# Designing a minibinder against RsfS

The target is the bacterial ribosomal silencing factor RsfS.

Target sequence: MTDPSEELTPYLSVVFGRKPRSVTAIDVRSLTSYTDTLIIVEAGSHRQVTSLAENIVTGLKAKNILSLGTEGIKEGEWALLDYGSPIIHIFETKAKAFYDLEGLWSDAPRLDLSGFETALKSPKDPS

Starting binder: MDEEEFEEFVEKLVEKFDFKPAQRLIRLMARRLRRRNGNLSEEELLEELDEDGFEELKERFEERAKERAEEQ

Folding the sequences together gives this model.
């Protein structure tokens, strides 16, 4: 398990700020070249997937970070938000288990997200 | 390829996979290549996909499909 790079901070901050059911970040850099990091997000319903995806896109846009493309937001089963790196995947709970994208990359290192879970509650730095 | 030809070719390409994550990732890779490199021929797109690791992803998906079938 490794610490996320600083360039992931705005992505993880926005994602955790929307209070998803779970978040996993996978470093796939050594296994593939299409991206460096996958952020896998879980939501409890199709409507929550859609809401999370829309709010994440808006939150990143407010930070001047624009997606390169999105898919699946309307359907709410599995939304894909492509930022080059990372790529953010948002699954409804049953879809997450069924497609098992985490299992596809089970041999890849996971990133330590504890700092983002804690920092969102009690910021240490002046901000 | 113009946009209509590109989308048709990509749909043909993803039909080779009976697994939604593979289809979604292939579309992602192809659209990123078109955005970066401009209009590509079918052959050029396939060459760029290979450089981005398409065959490695294909193998991972096929192996996962076999594992799921064996669990049945």
């Amino acid at each position: 398990m490794t610490d996320p790079s600083e360039e992931l901070t705005p992505y993880l901050s926005v994602v955790f700020g929307r209070k998803p059911r779970s978040v996993t970040a996978i470093d796939v850099r050594s296994l593939t070249s299409y991206t460096d990091t996958l952020i896998i997000v879980e939501a409890g319903s199709h409507r929550q997937v859609t809401s999370l995806a829309e709010n994440i896109v808006t939150g990143l846009k407010a930070k001047n970070i624009l997606s390169l493309g999105t898919e699946g937001i309307k359907e709410g089963e599995w939304a894909l938000l492509d930022y080059g790196s990372p790529i953010i995947h948002i699954f409804e709970t049953k879809a997450k288990a069924f497609y098992d994208l985490e299992g596809l990359w089970s041999d890849a290192p996971r990133l330590d997200l504890s700092g983002f879970e804690t920092a969102l509650k009690s910021p240490k730095d002046p901000s | 390829m113009d946009e209509e030809e590109f989308e048709e070719f990509v749909e043909k390409l993803v039909e080779k996979f009976d697994f939604k994550p593979a289809q979604r990732l292939i579309r992602l890779m192809a659209r990123r290549l078109r955005r970066r490199n401009g209009n590509l021929s079918e052959e050029e797109l396939l060459e760029e996909l290979d450089e981005d690791g398409f065959e490695e992803l294909k193998e991972r998906f096929e192996e996962r499909a076999k594992e799921r079938a064996e669990e049945q």

All structures and binding changes here are computed, not measured in a laboratory.

## Step 1

What do Asp52→Asn, Arg60→His and Arg64→Lys do to the starting binder?

Prediction: Together they are computed to be favorable. In helix 3, Asp52 only grazes a target loop, whereas neutral Asn52 hydrogen-bonds to its Thr32 and Ser33. In helix 4, the arginines' salt bridges to target Asp107 and Asp100 give way to hydrogen bonds from His60 and Lys64 to the target backbone at Tyr99 and Phe98. The pose also shifts, and no single replacement can be credited. This design becomes the parent, the base for further changes.

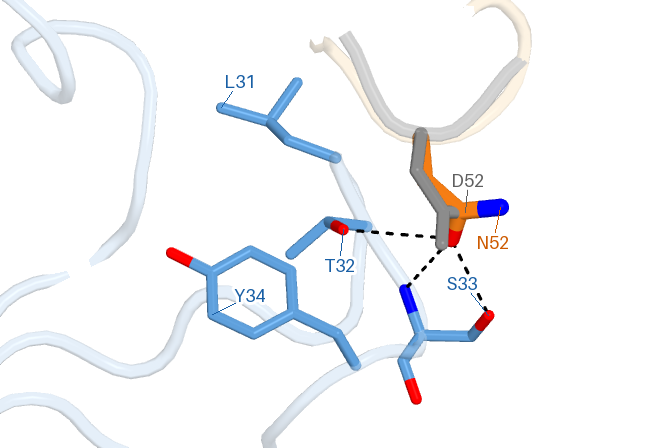
Asp52→Asn beside target Thr32, Ser33 and Tyr34, with the old binder overlaid on the new pose (old side chain gray, new orange, target blue). The close-ups each come from a single predicted structure, whose polar contacts are dashed; a bond that most other predictions lack is treated as absent in the text.

## Step 2

How does Ala22→Val, in helix 2, compare with the parent?

Prediction: It is a better predicted binder. Alanine scarcely reaches target Trp78, while valine packs against target Tyr99. Its two extra methyl groups probably fill space beside these aromatic rings. Val22 is carried forward.

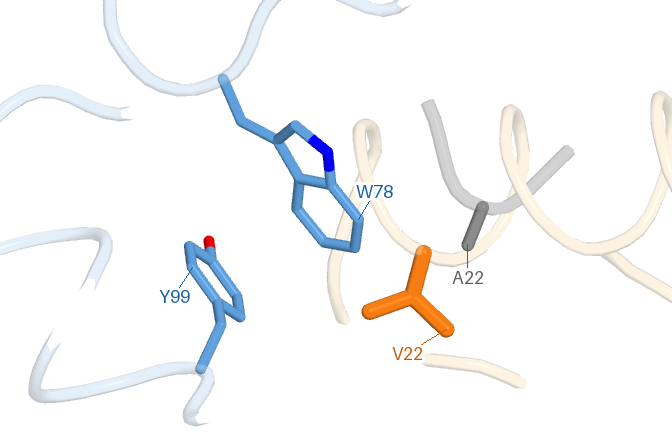
Ala22→Val with target Trp78 and Tyr99.

## Step 3

What follows from Leu25→Phe, one turn along helix 2?

Prediction: The variant scores far below the parent. Leucine rests on target Trp78 and Leu80. Phenylalanine keeps Trp78 but trades Leu80 for Tyr34 and His89, and binder Phe19 and Val22 lose contact with target Phe98 and Tyr99, respectively. The ring may be too bulky to let its neighbors settle. Leu25 stays.

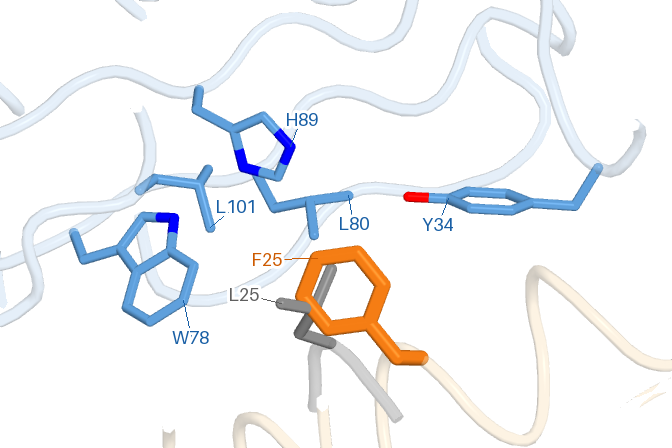
Leu25→Phe among target Tyr34, Trp78, Leu80 and His89.

## Step 4

Does Leu33→Tyr, later in helix 2, help or hurt?

Prediction: It is expected to hurt greatly. Leucine lies against target Tyr34, but the tyrosine variant cannot be placed reliably on the target, so no new contacts explain the result. Leu33 is retained.

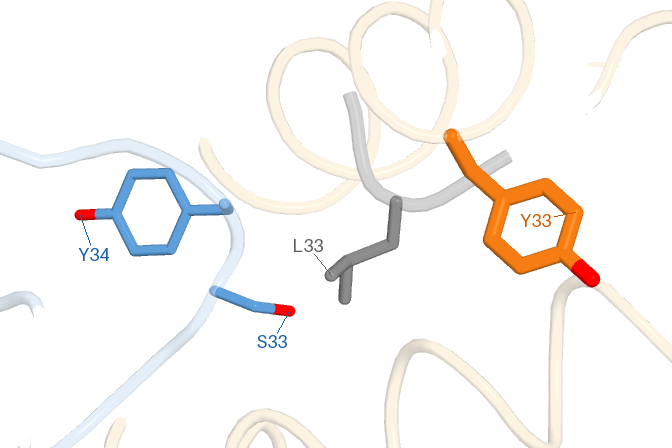
Leu33→Tyr near target Ser33 and Tyr34.

## Step 5

How do Glu4→Lys, Arg32→Gln and Leu57→Ile fare together?

Prediction: The combination scores above the parent. In helix 2, Gln32 hydrogen-bonds to target Asp82 where arginine made a salt bridge. Binder Arg35 now pairs with Asp82, and binder Arg36 with target Asp36, so the acidic surface still has positive partners. Position 57 touches target Leu104 either way, and position 4, in helix 1, has no lasting contact. Their separate effects are unknown, and all three enter the parent.

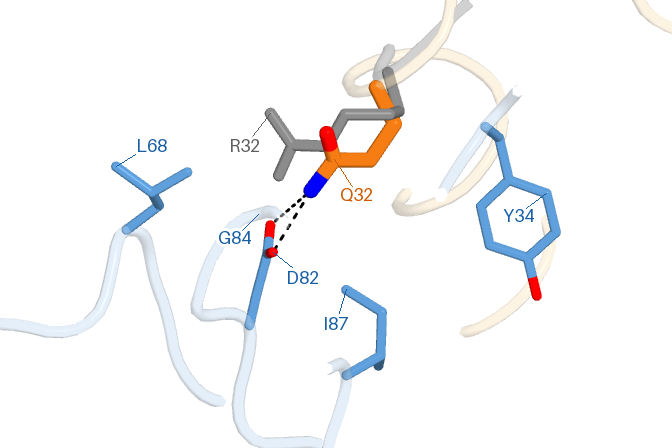
Arg32→Gln with target Tyr34, Asp82 and Gly84.

## Step 6

What is the effect of Val22→Ile?

Prediction: This is a poorer predicted binder. Valine sits against target Trp78 and Tyr99, while isoleucine holds neither consistently. Since valine also outscores alanine, the site appears to prefer an intermediate size. Val22 remains.

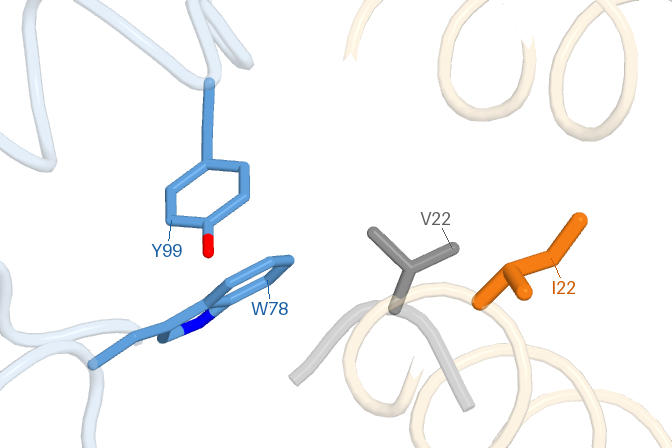
Val22→Ile with target Trp78 and Tyr99.

## Step 7

Where does Arg24→Ser, in helix 2, leave the design?

Prediction: It is computed to be strongly unfavorable. Arginine lies along target Glu71 and forms a salt bridge with Glu75. Serine hydrogen-bonds to Glu71 but loses the bridge, suggesting that this acidic patch needs a long, positive side chain. The parent keeps Arg24.

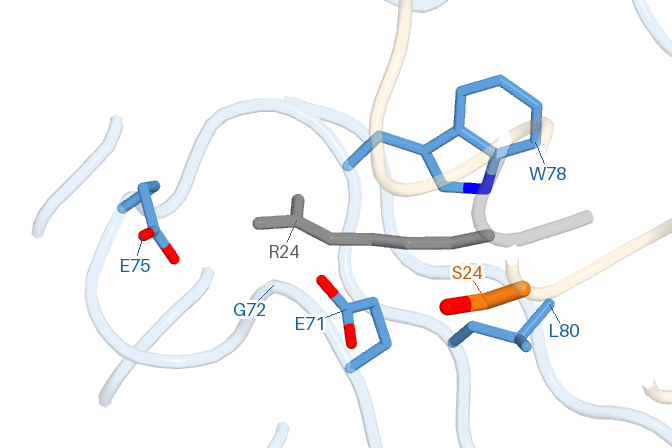
Arg24→Ser with target Glu71, Glu75 and Trp78.

## Step 8

What happens with Leu25→Ala, Met29→Phe and Asn37→Lys, all in helix 2?

Prediction: The result is a much poorer predicted binder. Ala25 gives up leucine's packing against target Trp78 and Leu80, plausibly leaving a gap. Phe29 meets target Tyr34 as methionine does, and Lys37 only brushes target Ser33. Binder Phe19 and Val22 also lose target Tyr99. The blame cannot be divided, and none of the three is kept.

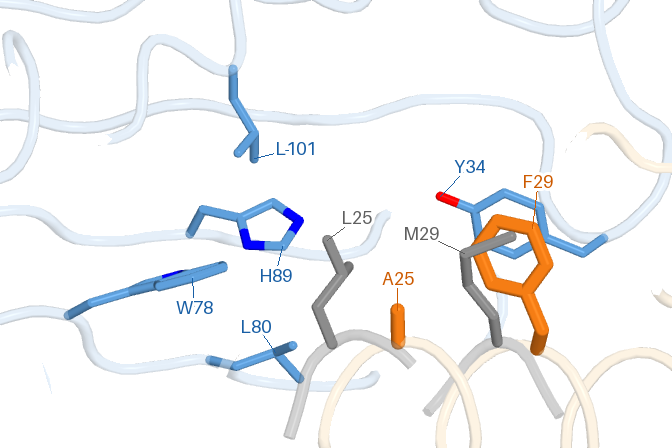
Leu25→Ala and Met29→Phe with target Tyr34, Trp78 and Leu80.

## Step 9

What if Leu25→Ala and Met29→Phe come with Glu15→Gly instead?

Prediction: This set also scores far below the parent and is dropped. Position 15, in helix 1, has no stable target contact before or after. Ala25 again loses leucine's packing while Phe29 stays on target Tyr34. The shared pair is the likely cause, although glycine could also weaken its helix.

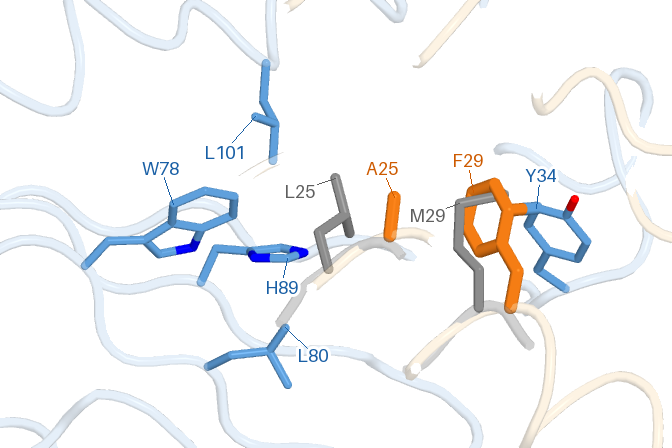
Leu25→Ala and Met29→Phe beside target Tyr34, Trp78, Leu80 and His89.

## Step 10

How does the parent respond to Leu13→Lys, Arg24→Ser and Leu28→Val?

Prediction: They are expected to hurt considerably. Ser24 again lacks the bridge to target Glu75. In helix 2, the shorter Val28 keeps target Leu80 and Asp82 but loses Tyr34 and Ile87. Position 13, in helix 1, has no persistent target contact. Ser24 is costly alone, so the other two cannot be judged. The parent stands.

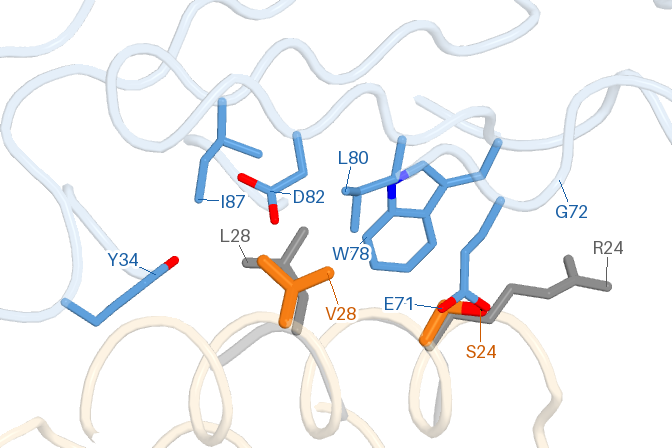
Leu28→Val and Arg24→Ser with target Tyr34, Glu71, Leu80 and Ile87.

## Step 11

What comes of combining Leu28→Val, Met29→Phe and Glu56→Lys?

Prediction: The trio is computed to be highly unfavorable. Val28 loses target Tyr34, which position 29 still touches, and binder Arg35 loses its bridge to target Asp82. In helix 4, Lys56 hydrogen-bonds to the backbone of target Leu104, which glutamate hardly reaches. That gain apparently cannot offset the changes in helix 2, and the set is discarded.

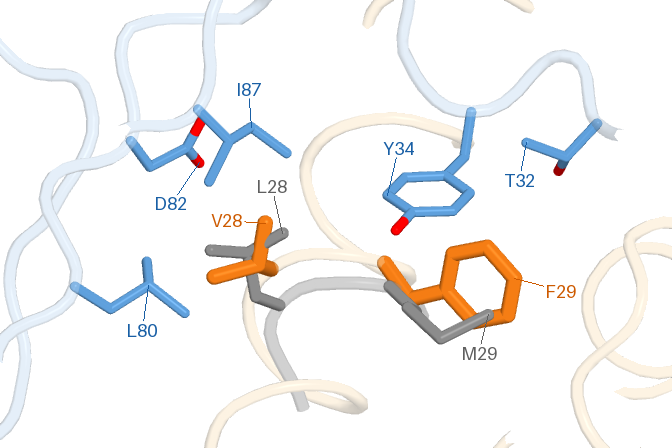
Leu28→Val and Met29→Phe with target Tyr34, Leu80, Asp82 and Ile87.

## Step 12

How does Phe19→Leu, in the loop before helix 2, fare?

Prediction: It scores about level with the parent. Phenylalanine touches target Phe98 and Tyr99, whereas leucine makes no regular contact. That packing may contribute little, or new contacts from binder Arg24 to target Trp78 and Leu80 may compensate. Phe19 stays.

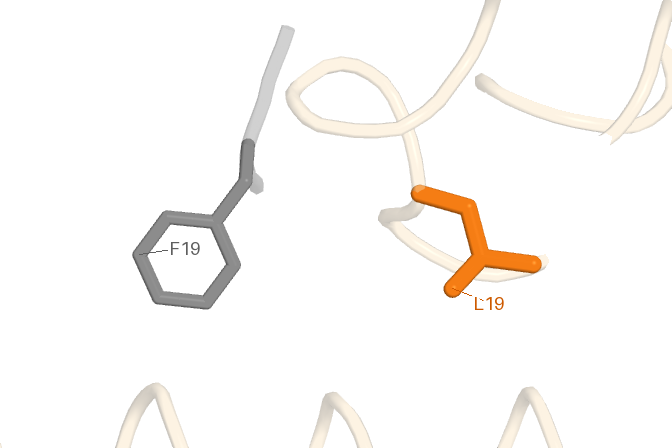
Phe19→Leu, with the old binder overlaid on the new pose and no target residue near enough to draw.

## Step 13

What do Leu25→Phe, Leu33→Ala and Ile57→Pro do together?

Prediction: They give a far poorer predicted binder. Phe25 leaves target Trp78 and Leu80 for Tyr34 and Leu101, and Ala33 no longer reaches Tyr34. Pro57 still touches target Leu104 but may distort helix 4. Any of these could contribute, and none is adopted.

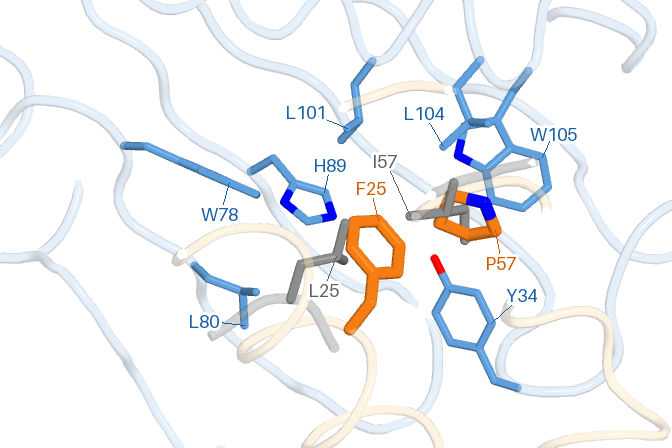
Leu25→Phe and Ile57→Pro with target Tyr34, Trp78, Leu101 and Leu104.

## Step 14

What does Met29→Phe do on its own?

Prediction: It scores far below the parent. Both side chains meet target Tyr34, but binder Phe19 loses target Phe98 and binder Val22 loses target Tyr99. A rigid ring may seat the helix differently from flexible methionine. This replacement could by itself account for the losses in steps 8, 9 and 11. Met29 stays.

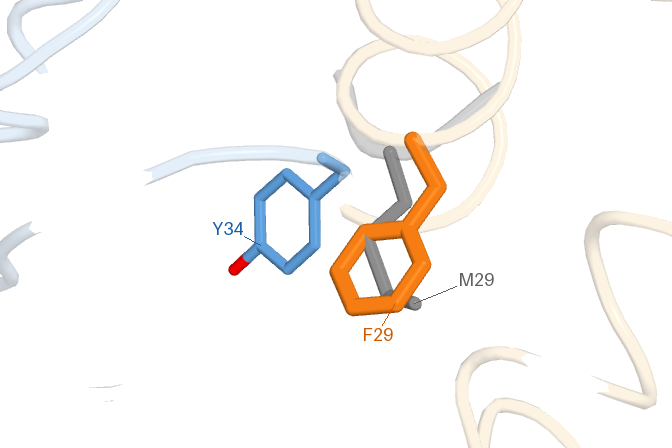
Met29→Phe beside target Tyr34.

## Step 15

How does Met29→Pro compare with the parent?

Prediction: It is expected to hurt badly. Proline also touches target Tyr34, but binder Leu28 loses that ring and binder Arg24 loses its bridge to target Glu75. Lacking a backbone amide hydrogen, proline probably disturbs the main interface helix. Methionine is retained.

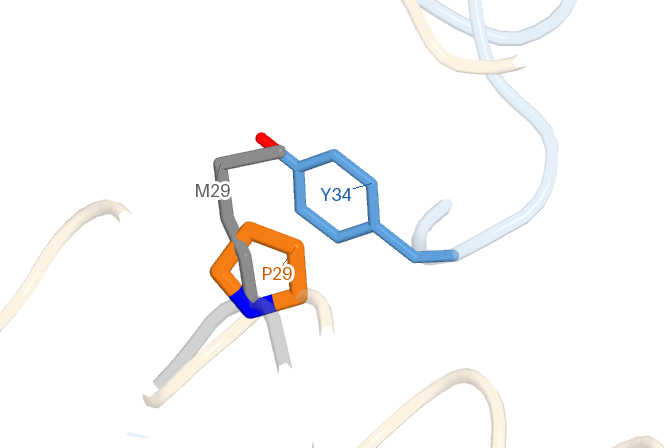
Met29→Pro beside target Tyr34.

## Step 16

What is expected of Lys64→Trp, in helix 4?

Prediction: The replacement is computed to be very unfavorable. Both residues lie against target Phe98, but only lysine hydrogen-bonds to its backbone. Losing that bond, or accommodating the large indole, may explain the drop. Lys64 remains.

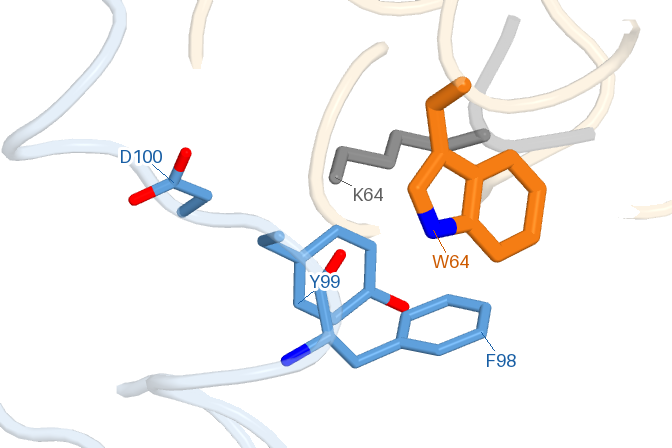
Lys64→Trp with target Phe98, Tyr99 and Asp100.

## The final design

The best design is the one from step 5, a far better predicted binder than the start, with a confidently modelled interface. It carries Glu4→Lys, Ala22→Val, Arg32→Gln, Asp52→Asn, Leu57→Ile, Arg60→His and Arg64→Lys.

Final sequence: MDEKEFEEFVEKLVEKFDFKPVQRLIRLMARQLRRRNGNLSEEELLEELDENGFEEIKEHFEEKAKERAEEQ

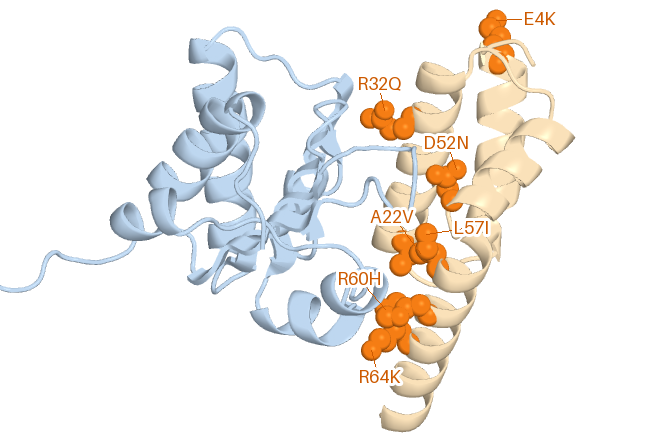
The final complex, with the target pale blue, the binder pale orange and side chains that differ from the start as orange spheres.

## What RsfS wants from a binder

The predictions favor closely fitted, nonaromatic hydrophobic side chains along helix 2: Val22 against target Trp78 and Tyr99, Leu25 against Trp78 and Leu80, and Leu28, Met29 and Leu33 around Tyr34.

Around this core, they favor positive charge facing the target's acids, most clearly binder Arg24 at Glu75. Binder Gln32 and Arg35 meet target Asp82, and binder Arg36 meets Asp36. Hydrogen-bond donors complete the interface: Asn52 at target Thr32 and Ser33, and His60 and Lys64 at the backbone of target Tyr99 and Phe98. Support for Gln32, Asn52 and His60 comes only from combined replacements.

The predictions argue against aromatic rings at binder positions 25, 29, 33 and 64, isoleucine at 22, serine at 24 and proline within helix 2. Loop position 19 appears more forgiving, accepting either phenylalanine or leucine.